The target was a DUF3578 domain-containing protein from Bacteroidota.

Target sequence: MKEDIKVILPAFFAQTETDSLATSHYPRFYSGLNLKAGFGQGRVARIAWIAFLGKDQKVTNGIFPVFYFFKQEHKLILAYGISEQEKPNKNWNVPPGTKTIMQYFRQFGKVPHTYGLSYVYEVYNTNLDLNYNEIESDLDKLIAYYKKIMQPK

Starting binder: QDLKNLSKAAYDLYKRIDSYMNERKELKDKKIIKKALKKIVKELGFKILKEFNPEKSGDPAIGVRFIIEKDGKKYDLDYNINSGIAIIDEIKQ

A model of the two together, with the target as the first chain:
């Protein structure tokens, strides 16, 4: 599969309509980061995801740009990802007023089951036509910021 | 959780888990939580068919997830430790 978010995201959405948990057909890299997708283990996850991992970062322990697909809520969230299994030793320096996913959903009287600790970069309504150029631009901006934070000294 | 669409058995399980965890909002120890959830599940007459081990799964979420069965119906019980939220869905065959 081409390293192109306009190819990756449609394939990701299509897969969430199936029971397939396979991830080997996604590119290994995107913009020099390790790309990993998740649809669940043993059983379909409620919130499928695509993470963009810097050196030594893992979805279980690290910080990373990530798409979280809240399918029931028709929301694709591009997030400042923060691992929930283990507390990362690095932090995002998010702009003042940046909402967590928890705070975002609470505006609508809802509470996210998972990933509420991550910060929202942008939200896209998946029950509408998506602007893939906008999503690509937003992702590339977040990745550029992430690379700046992750630079070695 | 949509409580109106749960069977009585699943509703009772949800309420029992919610009550237990609301009294223990600072409880984050996965081993303690898993043991408690297994006990509650069994006390309400469910059989545990499968448990998932997220430590080996590579999933970013921290939680406890079971496939359980009662009265010929199967359910997916999914508890997230950070949110403190349980979701129970019937698995249609």

All structures and binding effects described here were computed predictions, not measurements.

## Round 1: positions 58, 60 and 91

G58M/P60K/I91T seemed to hurt predicted binding. In the binder's loop, P60 had rested against the target's W49, V59 and Y115. K60 lay against target Q41 instead, while M58 took over the hydrophobic patch. T91 hydrogen-bonded to target R43, but two backbone hydrogen bonds to target Q85 disappeared. Covering the patch from another position may have cost the loop its fit.

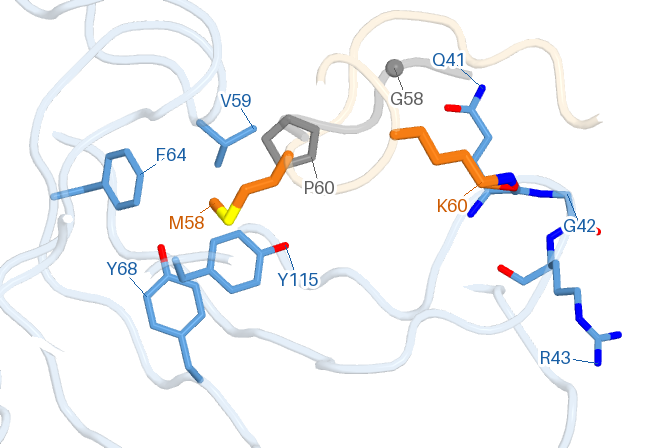
G58M and P60K near target V59, F64, Y68 and Y115, with the old binder overlaid on the new pose (old side chains gray, new orange, target residues blue). Here and below, any dashes link polar atoms that lie close in one sampled model; the text follows the consensus of the predictions, so the two can differ.

## Round 2: positions 61, 62 and 83

A61S/I62Y/S83E was tried, and modeled binding dropped. No reliable pose emerged. Binder A61 and I62 had contacted the target's E84, Q85 and Y115, and binder S83 had hydrogen-bonded to the backbone of target H113. Glutamate cannot donate a hydrogen bond as serine does, one possible cause.

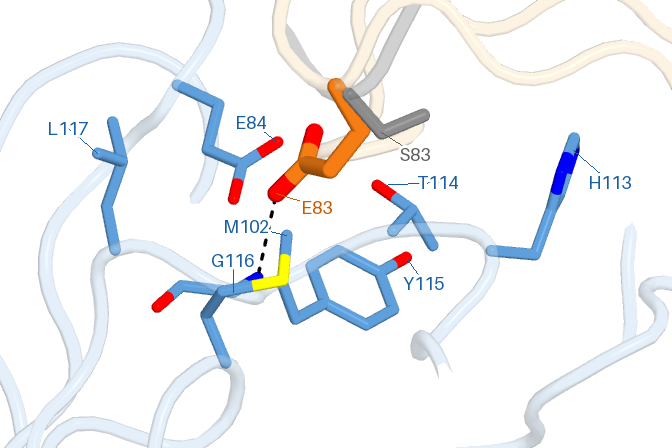
S83E with target E84 and H113 through L117.

## Round 3: position 76

Modeling suggested that, upon D76N, the binder lost affinity. On its third strand, D76 had formed salt bridges with the target's R43 and R46. Asparagine, similar in shape but neutral, hydrogen-bonded only to R43. Although binder D78 gained a bridge to R43, this single replacement suggested that the arginine pair favored negative charge at position 76.

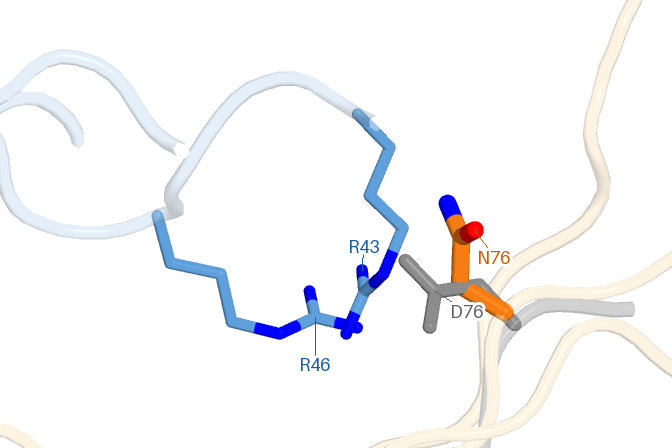
D76N beside target R43 and R46.

## Round 4: positions 52, 56 and 78

F52K/K56P/D78S appeared to harm predicted binding severely, leaving no dependable pose. Binder F52 had packed against target G42 and R43, binder D78 had paired with target R46, and binder K56 had lacked a steady contact. Adding a positive charge and removing a negative one near the arginines plausibly worked against binding.

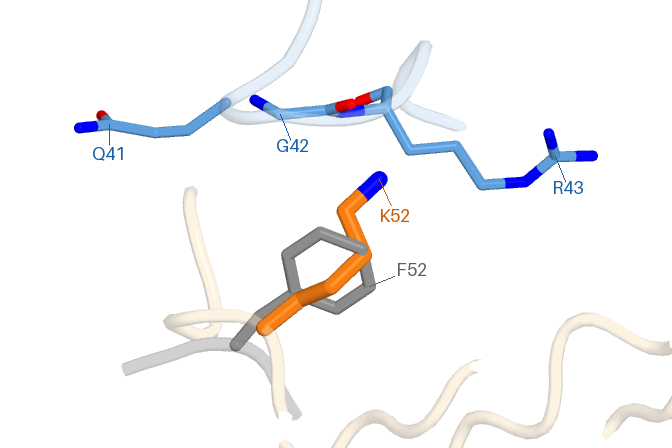
F52K near target Q41, G42 and R43, with the variant overlaid on the earlier pose.

## Round 5: positions 58, 60 and 67

With G58A/P60T/I67Q, modeled binding fell sharply and the binder could not be placed reliably. Its G58 and I67 had only grazed the target, whereas P60 had covered the hydrophobic patch. Losing both a flexible glycine and a rigid proline may have reshaped the loop.

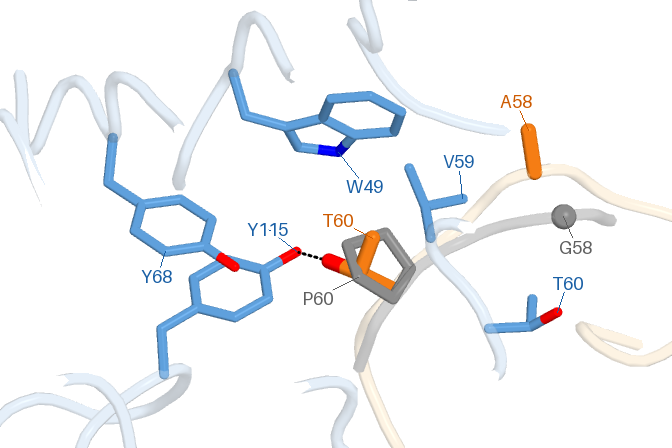
P60T and G58A near target W49, V59, T60, Y68 and Y115.

## Round 6: positions 60, 65 and 89

Modeling indicated a large loss of affinity upon P60H/R65D/D89Y, with no trustworthy pose. R65D removed a positive charge near the target's arginines, but D89Y removed a salt bridge to target R46, and P60H put a larger, polar ring at the hydrophobic patch. Their effects could not be separated.

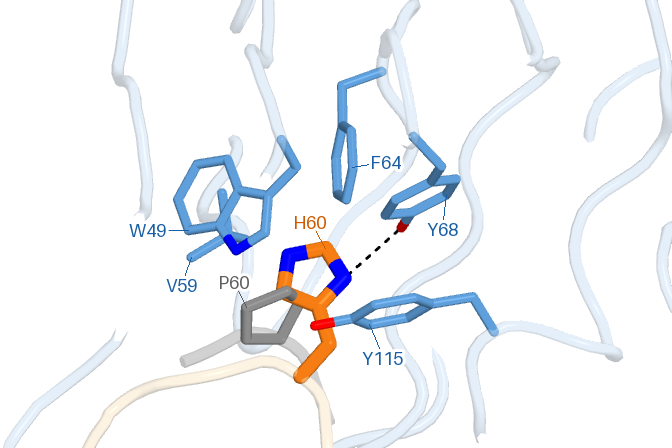
P60H near target W49, V59, F64, Y68 and Y115.

## Round 7: positions 61, 62 and 82

A61G/I62Y/N82Q seemed to help predicted binding, and the variant became the best design so far. Binder G61 touched the target only lightly, and Y62 lay against target E84 and Q85, as isoleucine had. Binder Q82 lost a hydrogen bond to E84 but reached target L117. Binder P60 added contacts with target F64 and Y68, and binder D59 hydrogen-bonded to target W49.

Glycine may have let the loop settle deeper, though no replacement was tested alone. Since I62Y also occurred in round 2, its effect was either context-dependent or outweighed by its companions.

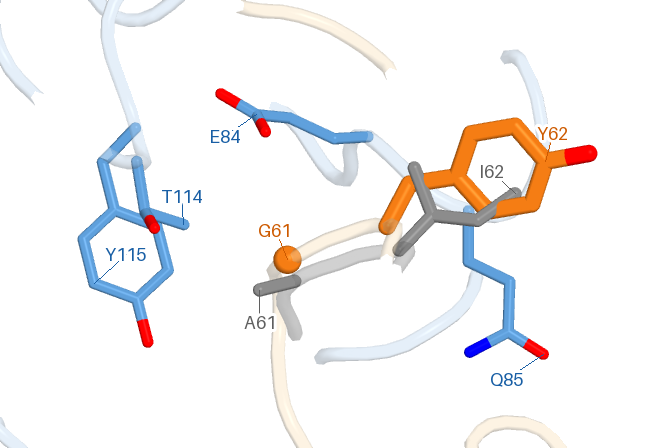
A61G and I62Y with target E84, Q85, T114 and Y115.

## Round 8: positions 59, 80 and 91

D59S/N80Y/I91V was tried next; modeled binding dropped steeply, and the pose became uncertain. Binder D59 had hydrogen-bonded to target W49 and Y115, and binder I91 had touched target R43. On the third strand, binder N80 had fitted against target H113 and hydrogen-bonded to T114, where a bulky tyrosine may have lacked room.

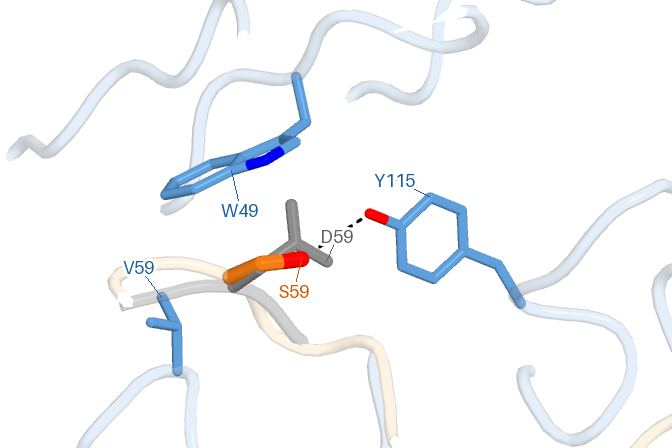
D59S near target W49, V59 and Y115.

## Round 9: position 65

According to modeling, the binder gained affinity upon R65Q, which was carried forward. On its second strand, R65 had hydrogen-bonded to the backbone of target V44 but sat close to the positive R43 and R46. Neutral glutamine bonded to the backbone of target Q41 instead. Binder D76 and D78 each lost a salt bridge, so relief of charge repulsion was the likeliest source of the gain.

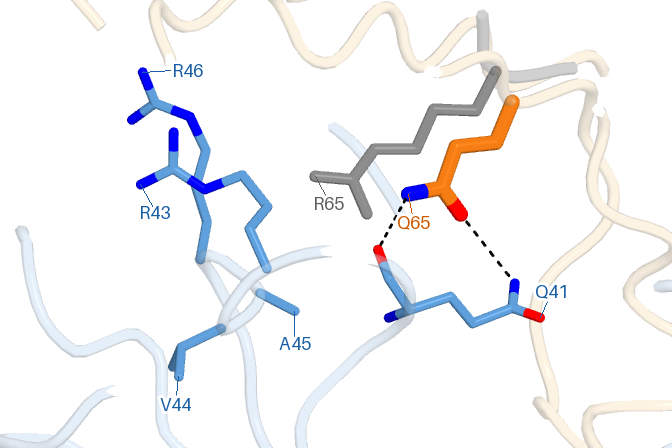
R65Q with target Q41 and R43 through R46.

## Round 10: positions 58, 61 and 80

G58A/G61D/N80L appeared to weaken predicted binding greatly, and no convincing pose remained. Binder G61 had made a backbone hydrogen bond to target Q85. Aspartate there may have been repelled by target E84, while leucine could not reproduce binder N80's side-chain bond to target T114. The loop also lost both glycines.

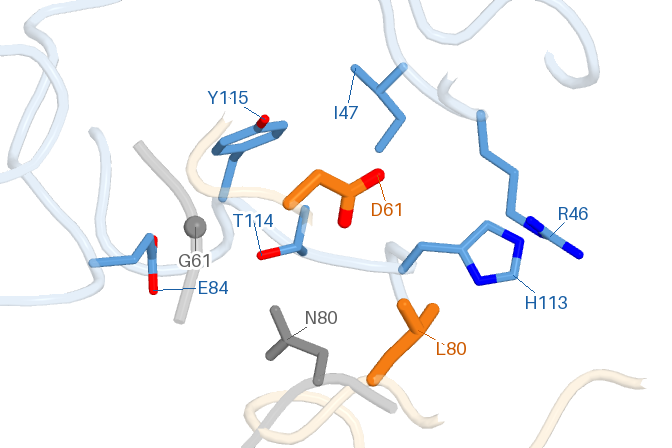
G61D and N80L near target R46, E84, H113, T114 and Y115.

## Round 11: positions 57, 61 and 82

With S57R/G61A/Q82N, which reversed two replacements from round 7, modeled binding declined. Binder R57 stayed against target Q41, and N82 regained hydrogen bonding to target E84. Binder A61 packed against target Y115 but lost the bond to Q85, and binder P60 no longer reached target F64. This fitted the idea that a side chain at position 61 held the loop back, without proving it.

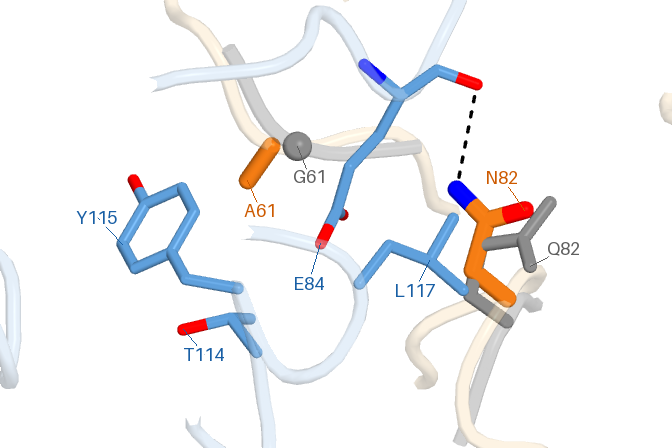
G61A and Q82N with target E84, T114, Y115 and L117.

## Round 12: positions 52, 55 and 90

Modeling suggested a major loss of affinity upon F52M/E55Y/E90K. On the binder's first strand, phenylalanine had covered target Q41 and G42, whereas methionine touched only G42. Binder S57 and Q65 also lost contacts with Q41. Binder Y55 gained a backbone hydrogen bond to target Q85, and K90 made no steady contact. A looser hold on Q41 and added positive charge may have contributed, but the contacts hardly explained so large a loss.

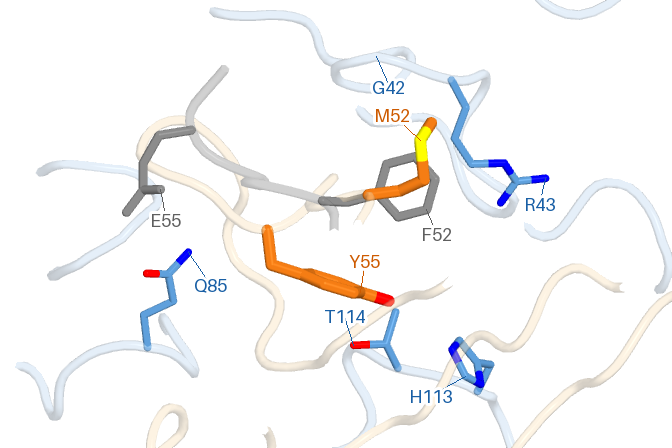
F52M and E55Y with target G42, R43 and Q85, the old binder overlaid on the new pose.

## Round 13: positions 54, 59 and 80

P54S/D59L/N80T seemed very damaging to predicted binding and yielded no credible pose. Binder P54 had only brushed target T60 and Q85, and leucine could not make binder D59's side-chain hydrogen bonds. As in rounds 8 and 10, the pose vanished when binder N80 was among the residues replaced, hinting that asparagine's length and amide suited target H113 and T114.

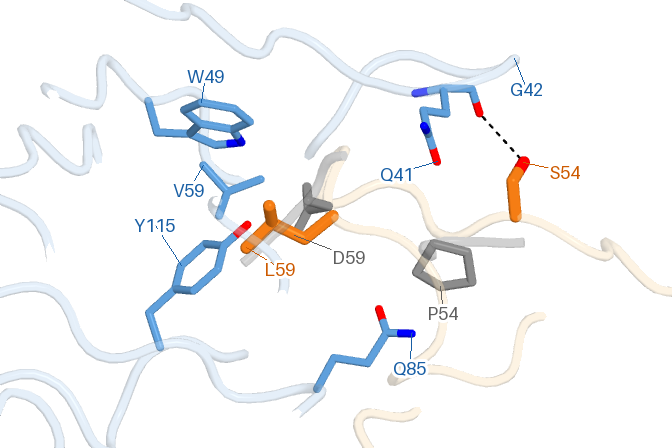
D59L and P54S near target Q41, W49, V59, Q85 and Y115.

## Round 14: positions 67, 85 and 87

I67H/I85D/I87K was tried, and modeled binding fell heavily, with no well-defined pose. Binder I67 had grazed target G42. On the fourth strand, I85 had packed against target V111 and H113, and I87 against target R46 and H113. Charged side chains probably suited these contacts poorly, particularly a lysine beside R46.

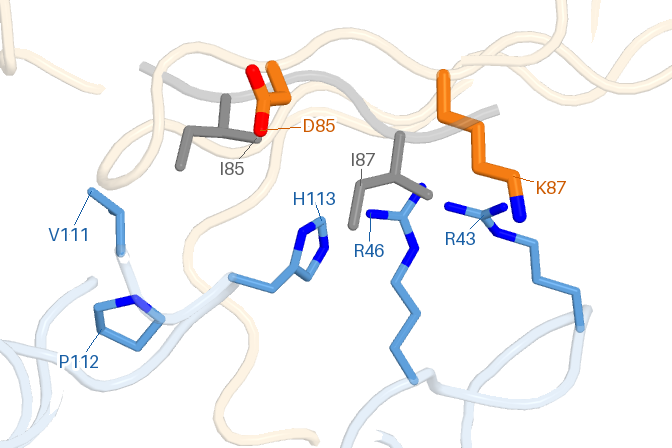
I87K and I85D near target R43, R46, V111, P112 and H113.

## Round 15: position 85

Modeling suggested that, upon I85L, the binder retained about the same affinity; the replacement was not kept. Leucine preserved the packing against target V111 and H113 and the backbone hydrogen bond to H113, although binder S83 lost a contact there. The site apparently accepted either shape of hydrophobic side chain at this size.

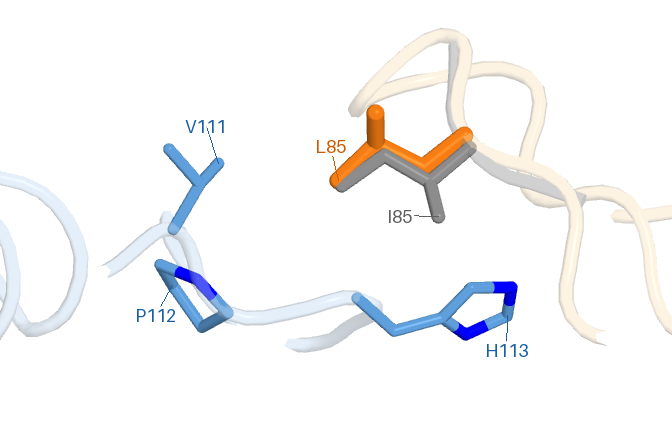
I85L beside target V111, P112 and H113.

## Round 16: positions 1, 55 and 58

Q1R/E55W/G58E appeared to reduce predicted binding. Binder R1 made no steady contact, and W55 only skimmed target Q85, as glutamate had. Binder E58 formed a salt bridge with target K36, and binder D76 and D78 regained bridges to the arginines. However, binder D59 and G61 lost their backbone hydrogen bonds to Q85. The extra ion pairs may not have compensated for a shifted loop.

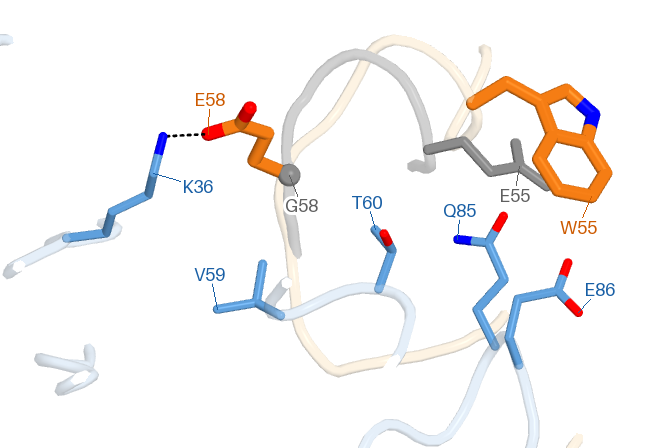
G58E and E55W with target K36, V59, T60, Q85 and E86.

## Round 17: positions 30, 59 and 63

With K30P/D59G/G63N, modeled binding rose, and the variant became the best design so far. Binder P30, in the second helix, made no steady contact, and N63 lightly touched target H113 and T114. Binder G59 gave up aspartate's hydrogen bonds to target W49, Y115 and Q85. Elsewhere, binder Y62 gained a backbone hydrogen bond to target E84, I67 packed against target G42, and D76 recovered its bridge to target R43.

Aspartate at position 59 was thus dispensable here. Removing its charge from beside the hydrophobic patch may have helped, but serine and leucine had done so in unsuccessful combinations, so glycine's flexibility or the other replacements may have mattered more.

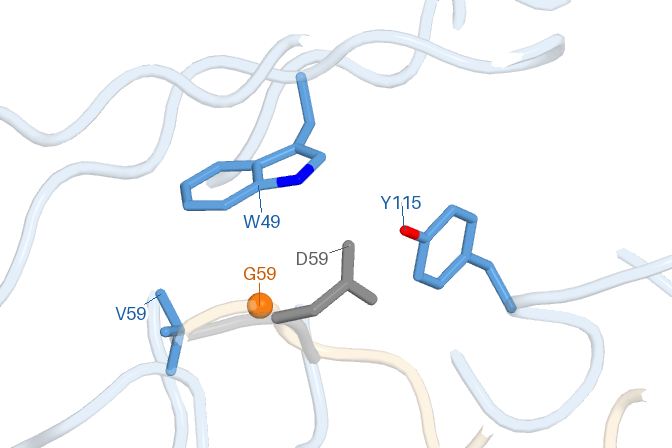
D59G near target W49, V59 and Y115.

## Round 18: positions 55, 57 and 85

Modeling indicated that the binder lost affinity upon E55L/S57D/I85V. Binder L55 made less contact with target Q85 than glutamate had. Binder D57 gained a backbone hydrogen bond to target Q41, while Q65 lost a bond to that residue. Binder V85 still held target H113 but no longer reached V111. Unlike leucine, valine was perhaps too short.

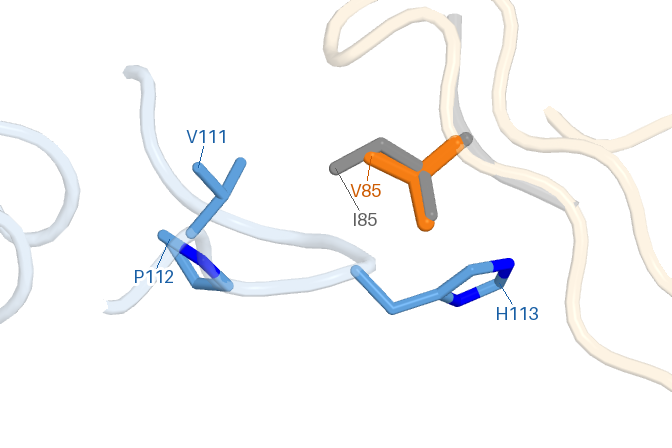
I85V beside target V111, P112 and H113.

## What the predictions favored

The best design overall came from round 17 and carried K30P/D59G/A61G/I62Y/G63N/R65Q/N82Q. Its modeled interface was confident, and its predicted binding was far better than that of the starting binder.

Final binder: QDLKNLSKAAYDLYKRIDSYMNERKELKDPKIIKKALKKIVKELGFKILKEFNPEKSGGPGYNVQFIIEKDGKKYDLDYNIQSGIAIIDEIKQ

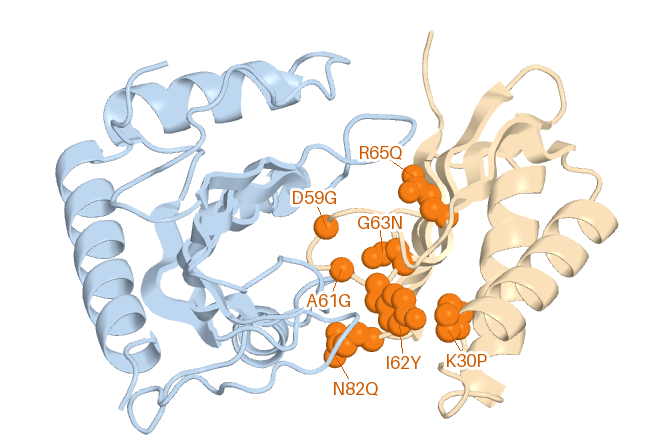
The final complex, with the target pale blue, the binder pale orange and side chains that differed from the start as orange spheres.

At the target's hydrophobic patch of W49, V59, F64, Y68 and Y115, the predictions favored binder P60 flanked by glycines at 58, 59 and 61. Beside it, binder Y62 and Q82 packed against target E84, and E55 against target Q85.

Around target R43 and R46, they favored acidic residues at binder positions 76 and 89 and a neutral glutamine at 65, with aromatic F52 against nearby target Q41. Along target V111 to T114, they favored compact polar residues at binder 78, 80 and 83, isoleucine or leucine at 85, and isoleucine at 87.

The predictions disfavored positive charge facing the arginines, neutralizing binder D76, replacing P60 or N80, adding side chains at 58 or 61, and charging the hydrophobic positions 85 and 87. Only the preferences at 65 and 76 and the tolerance for leucine at 85 rested on single replacements; the rest were inferred from combinations and modeled contacts.